Nanobody changes against an anti-sigma factor antagonist

The target is an anti-sigma factor antagonist from Eubacteriales.

Target sequence: MEHVISEYSKDTLTLRVRGEIDHHSAKEVREQADRAICLYRAKEVCLDLSKVEFMDSSGLGLILGRHAKAAELGGRLTVLNPSARVERILTLAGTERLIPIRREKGGEKPKAAKHISQKGRL

Starting nanobody, numbered sequentially along the chain: QVQLQESGGGLVQSGGSLRLSCAASRNSGPILTMGWYRQAPGNQRELVASITLFGIIKYVDSVKGRFTISRDIAENTVYLQMNSLNPEDTAVYYCKGLVLLTSGLEDYWGKGTQVTVSS

The predicted pose of the binder on its target:
């Protein structure tokens, strides 16, 4: 069964994971993701978790490994749209230190402005 | 199910060094956070240092600059290098791991290892 749906456009590879990321599925998810990462070698690799309802420690290892794989090939990994439960797990793991977590909530994407306007808040 | 095994404690003179190790059982998978706590007689157990899976590190102020936590993720092992020890560091040191199980988040503790710093 296909666990990862790949979409590539404008040097961004989006990997849409579906179902559970656990001990039973992690190997197949890893292999499908790595095939796409190695094929496209995109500068931006987005791991979209919006369809992932459950994740255990196998999922954490998968994310860490895909971060390393993307970096090895000159890209970087971002996690998109985790559920609140998954996001809490990622936060407890300290994922944001190495891997950005973003939500793309439809529609109102008015600004990257907050990222640009770092007005001496240092 | 997860088992944590500390080692490296002992008796050392003031100014000396010790290195603690804590290994988690092989089948635990990646552990979200590992860390060291200590408890001196008559005191509550307090955090000494922790490190998350992705490398966020915390220290209690009294050990900053003297202690270094590090982690080998592949071996599920955390280390605490303790330099410039003084008698106030005397305590039982416990390893802790925050583990994500199918049933949810669980804390696991080692049995502790004694560190004694003589003047």
């Amino acid at each position: 069964m296909e666990h990862v749906i790949s979409e590539y456009s404008k040097d961004t590879l989006t990997l849409r994971v579906r179902g559970e990321i656990d001990h039973h599925s992690a190997k197949e998810v890893r292999e499908q993701a790595d095939r796409a990462i190695c094929l496209y070698r995109a500068k931006e690799v987005c791991l979209d978790l919006s369809k992932v309802e459950f994740m255990d420690s196998s999922g954490l290892g998968l994310i860490l490994g895909r971060h390393a794989k993307a970096a090895e090939l000159g890209g970087r990994l971002t996690v998109l749209n985790p559920s609140a439960r998954v996001e809490r797990i990622l936060t407890l793991a300290g994922t944001e230190r190495l891997i950005p977590i973003r939500r793309e909530k439809g529609g109102e994407k008015p600004k990257a402005a907050k990222h640009i306007s770092q007005k001496g808040r240092l | 199910q997860v088992q944590l095994q500390e080692s490296g404690g002992g008796l050392v003179q003031s100014g000396g060094s010790l290195r603690l190790s804590c290994a988690a059982s092989r089948n635990s998978g990646p552990i979200l956070t590992m860390g060291w706590y200590r408890q001196a007689p008559g005191n509550q157990r307090e955090l000494v240092a922790s490190i998350t899976l992705f490398g966020i590190i915390k220290y209690v102020d009294s050990v900053k600059g003297r202690f270094t936590i590090s982690r080998d993720i592949a071996e599920n092992t955390v280390y605490l290098q303790m330099n410039s020890l003084n008698p106030e560091d005397t305590a039982v040191y416990y390893c802790k791991g925050l583990v994500l199980l199918t049933s949810g988040l669980e804390d696991y503790w080692g049995k502790g290892t004694q560190v004694t710093v003589s003047s």

Every structure and binding outcome here is a computer prediction, and none has been measured.

Step 1 changes the binder's I56→Y in CDR2, where isoleucine rests against target G94 and R97. Is this predicted to improve binding, or is it a liability?

Result: It's a predicted liability, so the starting sequence remains the working design. Tyrosine keeps R97 but leaves G94, and the backbones of binder F54 and G55 lose their hydrogen bonds to R97. The larger ring may unsettle this part of the loop.

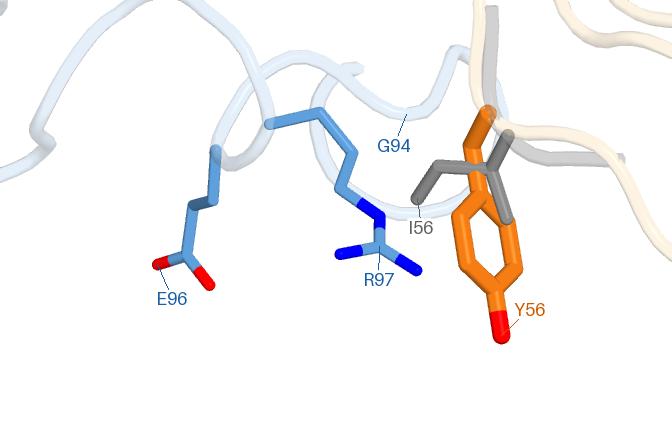
I56→Y beside target G94, E96 and R97, with the old side chain gray, the new one orange and target residues blue. Here and below, any dashes link polar atoms that lie close in one sampled model; the text follows the consensus of the predictions, so the two can differ.

Step 2 makes T33→I in CDR1, replacing a threonine that hydrogen-bonds to the backbone of target L92. Pick the word for the variant's predicted binding: stronger or weaker?

Result: Stronger, and I33 joins the working design. The hydrogen bond is gone and isoleucine only grazes L92, so the contacts don't explain the gain. A nonpolar side chain may simply suit a place beside that leucine.

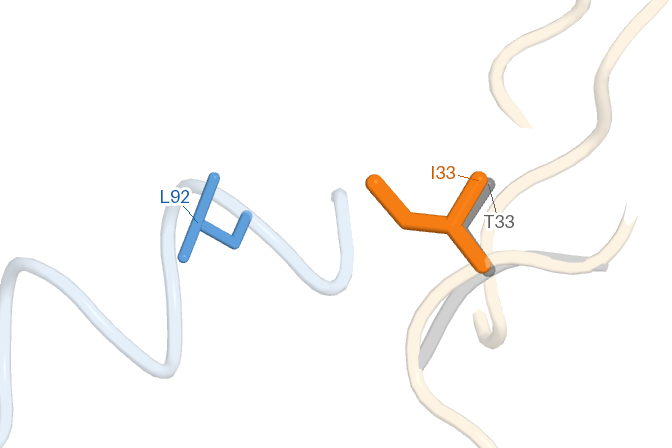
T33→I beside target L92.

Step 3 combines L32→A, F54→T and L100→T. Binder L32 touches target L60 and L92, and L100 in CDR3 touches target D56 and I89. Binder F54 in CDR2 lies against target L64, A93, G94, T95, L98 and I99, its backbone hydrogen-bonded to A93 and R97. State whether the set is predicted to be favourable or unfavourable for binding.

Result: Unfavourable, and it is dropped. Both threonines add hydrogen bonds, but T54 loses target L64, T95 and I99, while A32 reaches only A93. Shrinking three hydrophobic side chains probably costs more than those bonds return, though no single change can be blamed.

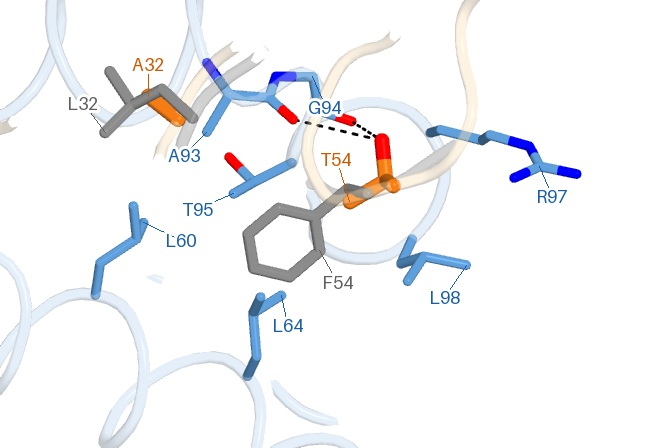
F54→T and L32→A with target L60, L64, A93, G94, T95, R97 and L98.

Step 4 tries F54→L alone, at the ring that spans target L64, A93 to T95, L98 and I99. Does the variant gain or lose predicted affinity?

Result: It loses predicted affinity, so F54 stays. Leucine still meets target L64, G94, T95 and L98, but gives up packing with A93 and I99 and the backbone bond to R97. Its shorter, branched shape may fit this patch less well.

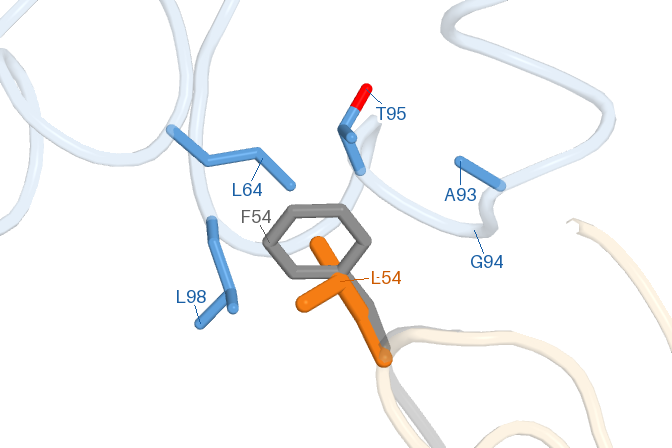
F54→L, with the old binder laid onto the new pose, near target L64, A93, G94, T95 and L98.

Step 5 puts F54→M against the same largely hydrophobic patch. Should this improve modelled binding, or is it a liability?

Result: Neither; it's about neutral, and F54 is retained. The pose shifts, with methionine touching target L64 and A93 to T95 but losing L98, I99 and the bond to R97. An unbranched, flexible chain may adapt where leucine cannot.

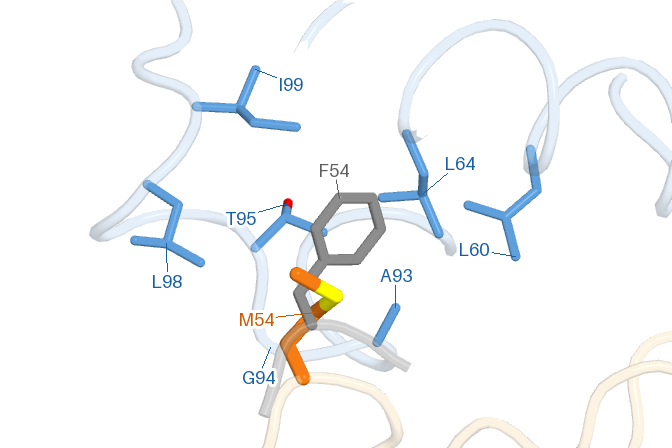
F54→M among target L60, L64, A93, G94, T95, L98 and I99.

Step 6 makes L53→P in CDR2. This leucine touches target L60 and shares a backbone hydrogen bond with target A93. Is predicted binding stronger or weaker?

Result: Much weaker, and the change is discarded. No reliable bound structure emerges. Proline has no backbone NH to donate and restricts the loop's shape, either of which could disrupt the pairing with A93.

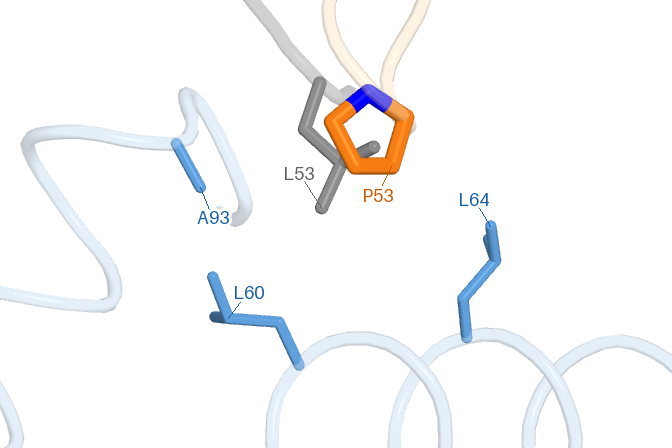
L53→P near target L60, L64 and A93.

Step 7 makes P30→R in CDR1, where proline touches only target S57. State whether this looks favourable or unfavourable for modelled binding.

Result: Unfavourable, so P30 stays. Arginine keeps S57, hydrogen-bonds to its backbone and reaches target L60, while binder I73 loses target L64. Despite the added contacts, a charged group may be poorly suited to this mostly nonpolar helix face.

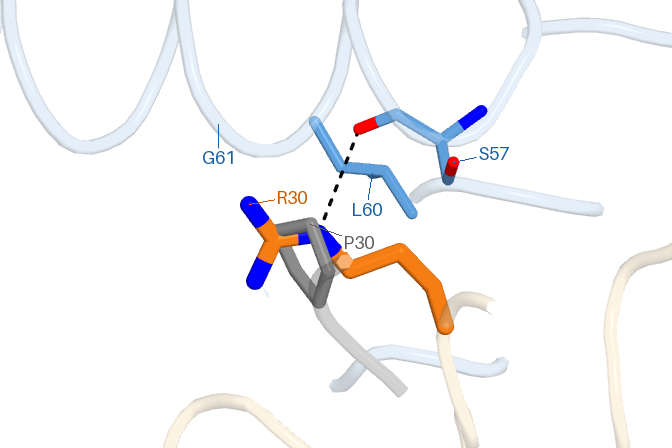
P30→R beside target S57, L60 and G61.

Step 8 replaces the same proline next to target S57 through P30→Y. Tell me whether the variant is expected to gain or lose affinity.

Result: It gains predicted affinity, and Y30 is carried forward. Tyrosine extends along target S57, L60, G61 and L64, although a few contacts elsewhere lapse. Glycine leaves an opening on a helix surface, and a flat, uncharged ring probably covers it and the flanking leucines better than proline or arginine does.

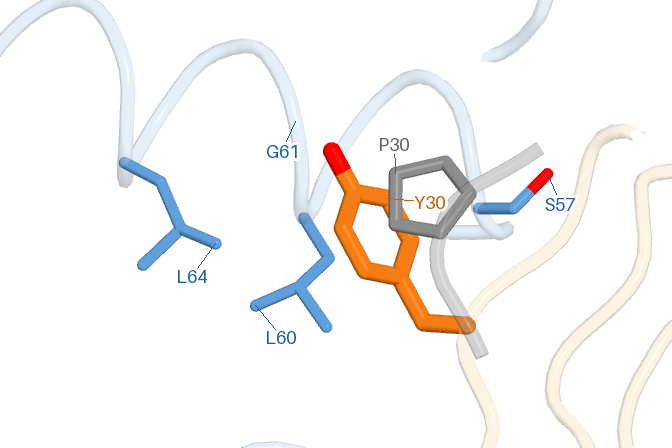
P30→Y with target S57, L60, G61 and L64.

Step 9 makes F54→W. The binder's phenylalanine now touches target L64, A93 to T95 and L98, with backbone bonds to A93 and R97. Does the change improve predicted binding, or is it a liability?

Result: It's a predicted liability and is not kept. Tryptophan makes all the same contacts, so they offer no explanation. Its extra bulk may be awkward to accommodate.

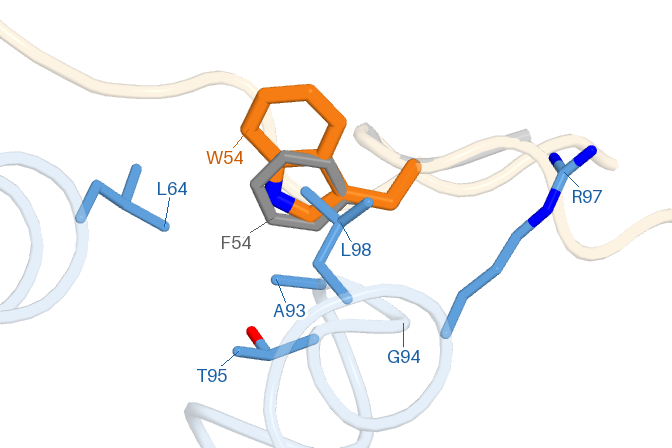
F54→W with target L64, A93, G94, T95, R97 and L98.

Step 10 combines F54→Y, G55→Q and L100→N. Binder F54 covers the patch around target G94, the G55 backbone bonds to target R97, and L100 touches target D56, S57, L60 and I89. Pick the word for modelled binding: stronger or weaker?

Result: Far weaker, leaving the working design unchanged. The complex cannot be modelled with confidence. Adding polar groups at two hydrophobic contacts could be responsible, as could losing glycine's flexibility; this step cannot separate them.

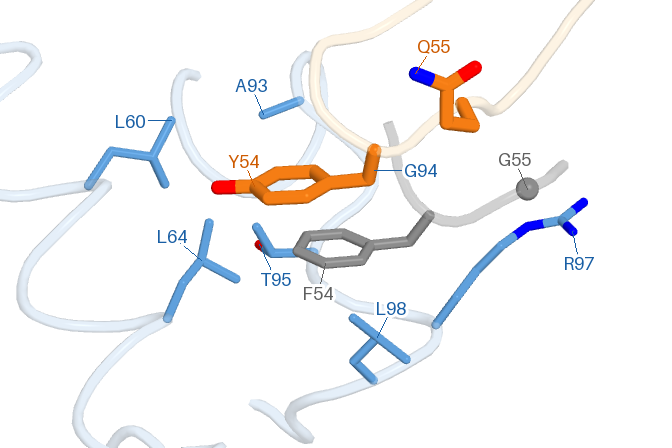
F54→Y and G55→Q near target L60, L64, A93, G94, T95, R97 and L98.

Step 11 makes S103→T in CDR3, at a serine with no consistent target contact. Is this predicted to be favourable or unfavourable for binding?

Result: Neither; it looks neutral, and S103 stays. Threonine finds no lasting partner either, so its extra methyl group probably has little to act on.

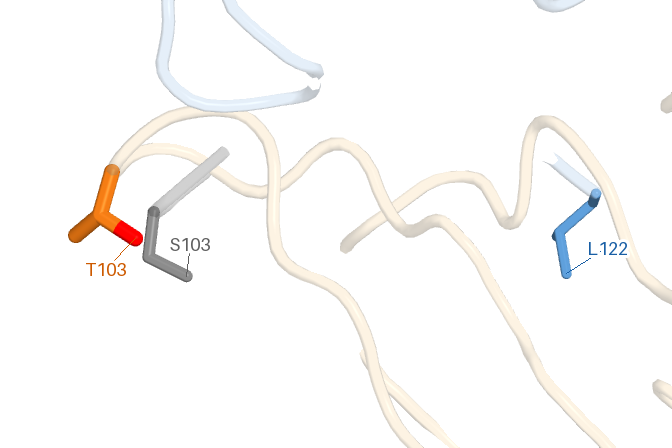
S103→T with target L122.

Step 12 makes L101→A in CDR3, where the leucine's backbone hydrogen-bonds to that of target S57. Does predicted affinity rise or fall?

Result: Neither; predicted affinity is about unchanged, and L101 stays. Alanine only brushes target D56 and S57, suggesting that neither the leucine side chain nor that bond contributes much.

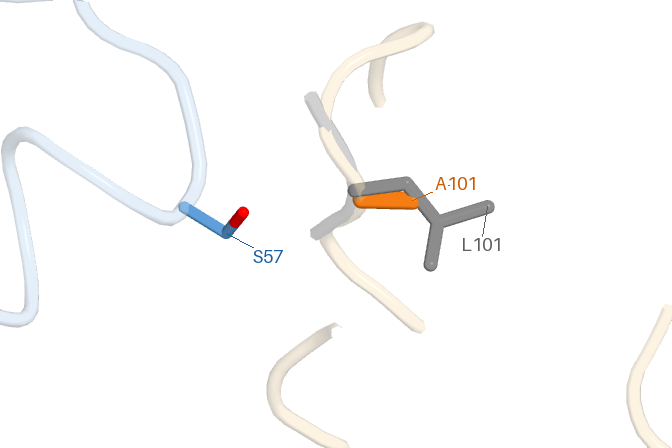
L101→A beside target S57.

Step 13 combines G29→N, F54→M and L101→T. Binder G29 in CDR1 grazes target S57, F54 covers target L64, A93 to T95 and L98, and L101 has its backbone bond to target S57. Is the set expected to improve binding, or is it a liability?

Result: It improves predicted binding, and all three changes enter the working design. N29 and T101 make only glancing contact, while M54 holds target A93 to T95 and L98 but loses L64 and the R97 bond. Binder Y30 and L100 gain backbone hydrogen bonds to target S57, and L32 gains target I89. The loops may settle better together, but no one change earns the credit; methionine alone was neutral in an earlier design.

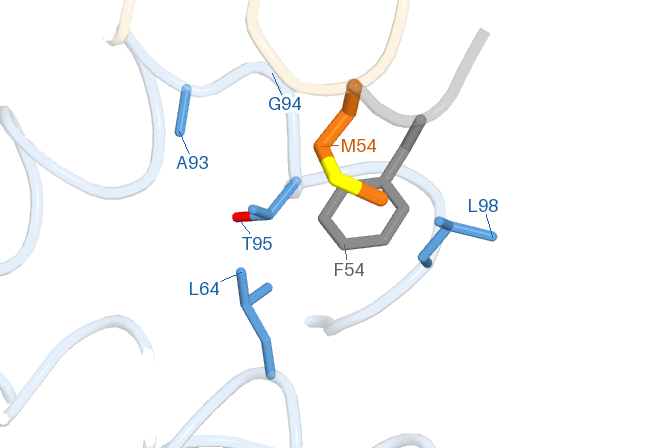
F54→M with target L64, A93, G94, T95 and L98.

Step 14 combines Y30→P, L53→Q and E106→Q. Binder Y30 lies along target S57, L60, G61 and L64, L53 touches target A93, and E106 in CDR3 has no regular partner. Is predicted binding stronger or weaker?

Result: Much weaker, and the set is rejected. No dependable pose is found. Reversing the helpful tyrosine change plausibly contributes, as may a polar group at position 53, but neither is isolated here.

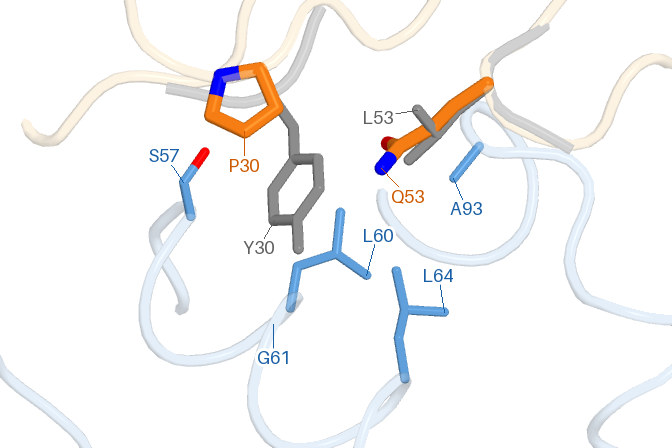
Y30→P and L53→Q, laid onto the earlier design's pose, with target S57, L60, G61, L64 and A93.

Step 15 tries S103→T in the current working design, where the serine lightly brushes target R85. State whether this is favourable or unfavourable for predicted binding.

Result: Neither; it again looks neutral, and serine remains. Threonine makes no persistent contact, which suggests that the brush with R85 matters little.

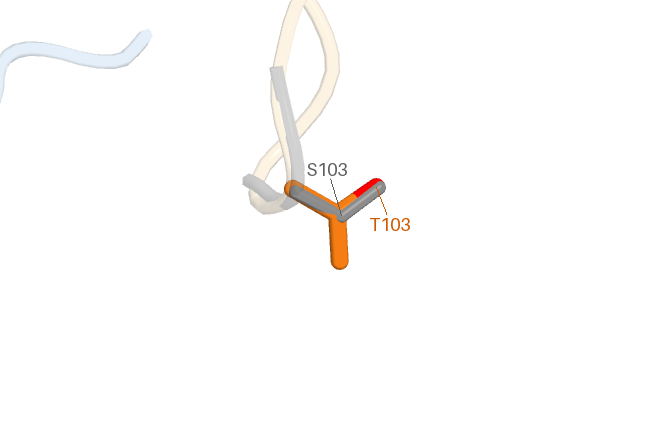
S103→T, with no target residue close enough to be drawn.

Step 16 makes L53→Y, replacing the binder leucine that rests on target A93. Tell me whether the variant gains or loses modelled affinity.

Result: It loses a great deal of modelled affinity, so L53 stays. Tyrosine keeps A93 and adds target L64, but binder Y30 and L100 lose their backbone bonds to target S57, and L32 loses target I89. The ring may wedge the neighbouring loops out of place.

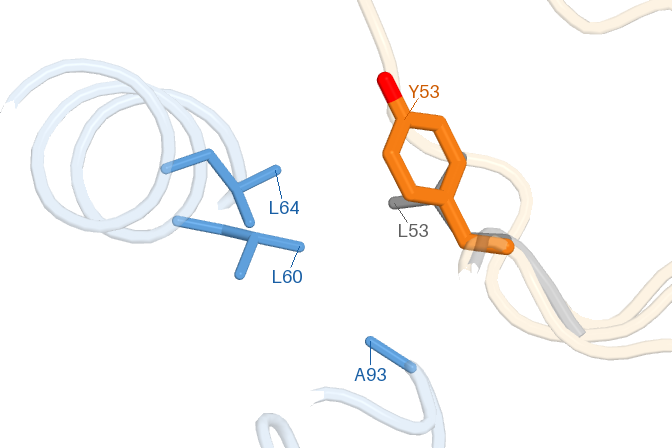
L53→Y with target L60, L64 and A93.

Step 17 makes L105→R in CDR3, where leucine leans on target L92. Does this improve predicted binding, or is it a liability?

Result: It's a major predicted liability and is discarded. The pose moves, and arginine finds no stable target contact. The change probably removes useful hydrophobic cover from L92, and repulsion from nearby target R88 may add to the cost.

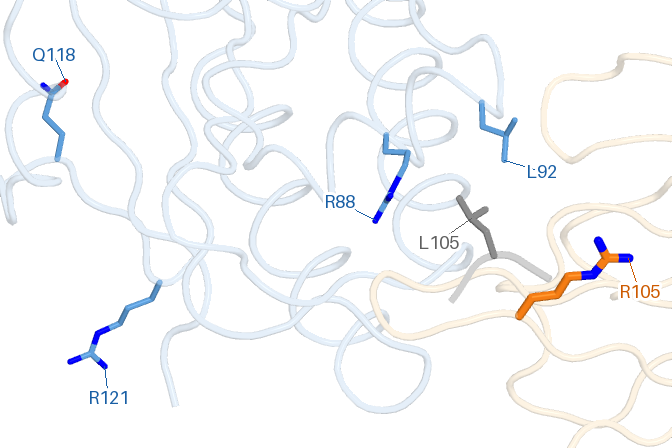
L105→R with target R88, L92, Q118 and R121.

Step 18 makes L32→F in CDR1, where leucine nestles among target I89, L92 and A93. Pick the word for predicted binding: stronger or weaker?

Result: Far weaker, so L32 stays. The variant yields no trustworthy pose. Phenylalanine is also hydrophobic, so the likely problem is a rigid ring too large for this space.

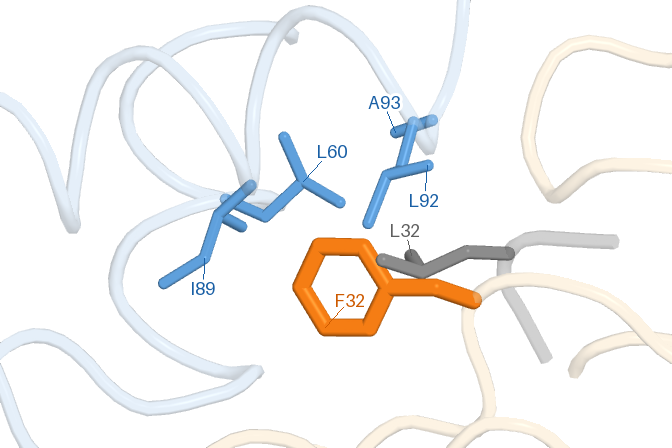
L32→F near target L60, I89, L92 and A93.

The best design overall is the one from step 13, carrying G29→N, P30→Y, T33→I, F54→M and L101→T. Its interface is modelled confidently, and its predicted binding is far better than that of the start.

Final sequence: QVQLQESGGGLVQSGGSLRLSCAASRNSNYILIMGWYRQAPGNQRELVASITLMGIIKYVDSVKGRFTISRDIAENTVYLQMNSLNPEDTAVYYCKGLVLTTSGLEDYWGKGTQVTVSS

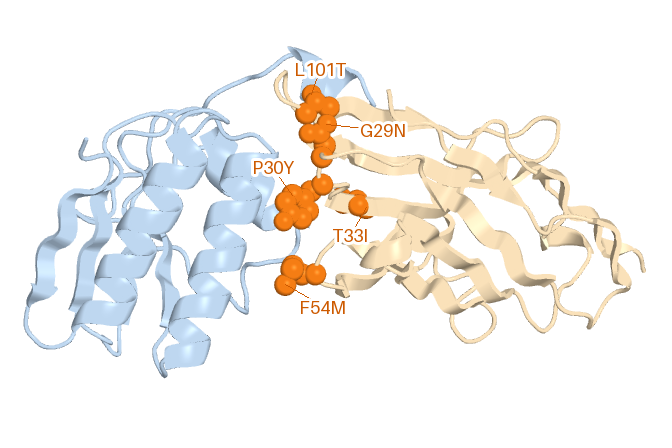
The whole final complex, with the target pale blue, the binder pale orange and side chains that differ from the start as orange spheres.

The predictions favour a binder that covers this target's hydrophobic surface with closely sized side chains. Along the target helix bearing S57, L60, G61 and L64, they favour tyrosine at binder position 30 over proline or arginine. Around target I89, L92 and A93, they favour aliphatic residues: binder L32, I33, L53 and L105, with L100 bridging from I89 to target D56, S57 and L60.

Against target A93 to T95 and L98, binder position 54 does best with phenylalanine or methionine, and less well with leucine or tryptophan. Beside it, isoleucine suits binder position 56 better than tyrosine. Hydrogen bonds run from binder T52 and the M54 backbone to target A93, and from the Y30 and L100 backbones to target S57. Binder positions 101 and 103 tolerate the small replacements tried.

The predictions argue against arginine at binder position 30 or 105, proline at 53, and the aromatic rings tried at 32 and 53. Extra contacts or hydrogen bonds do not by themselves bring a predicted gain; shape and nonpolar fit appear to matter more.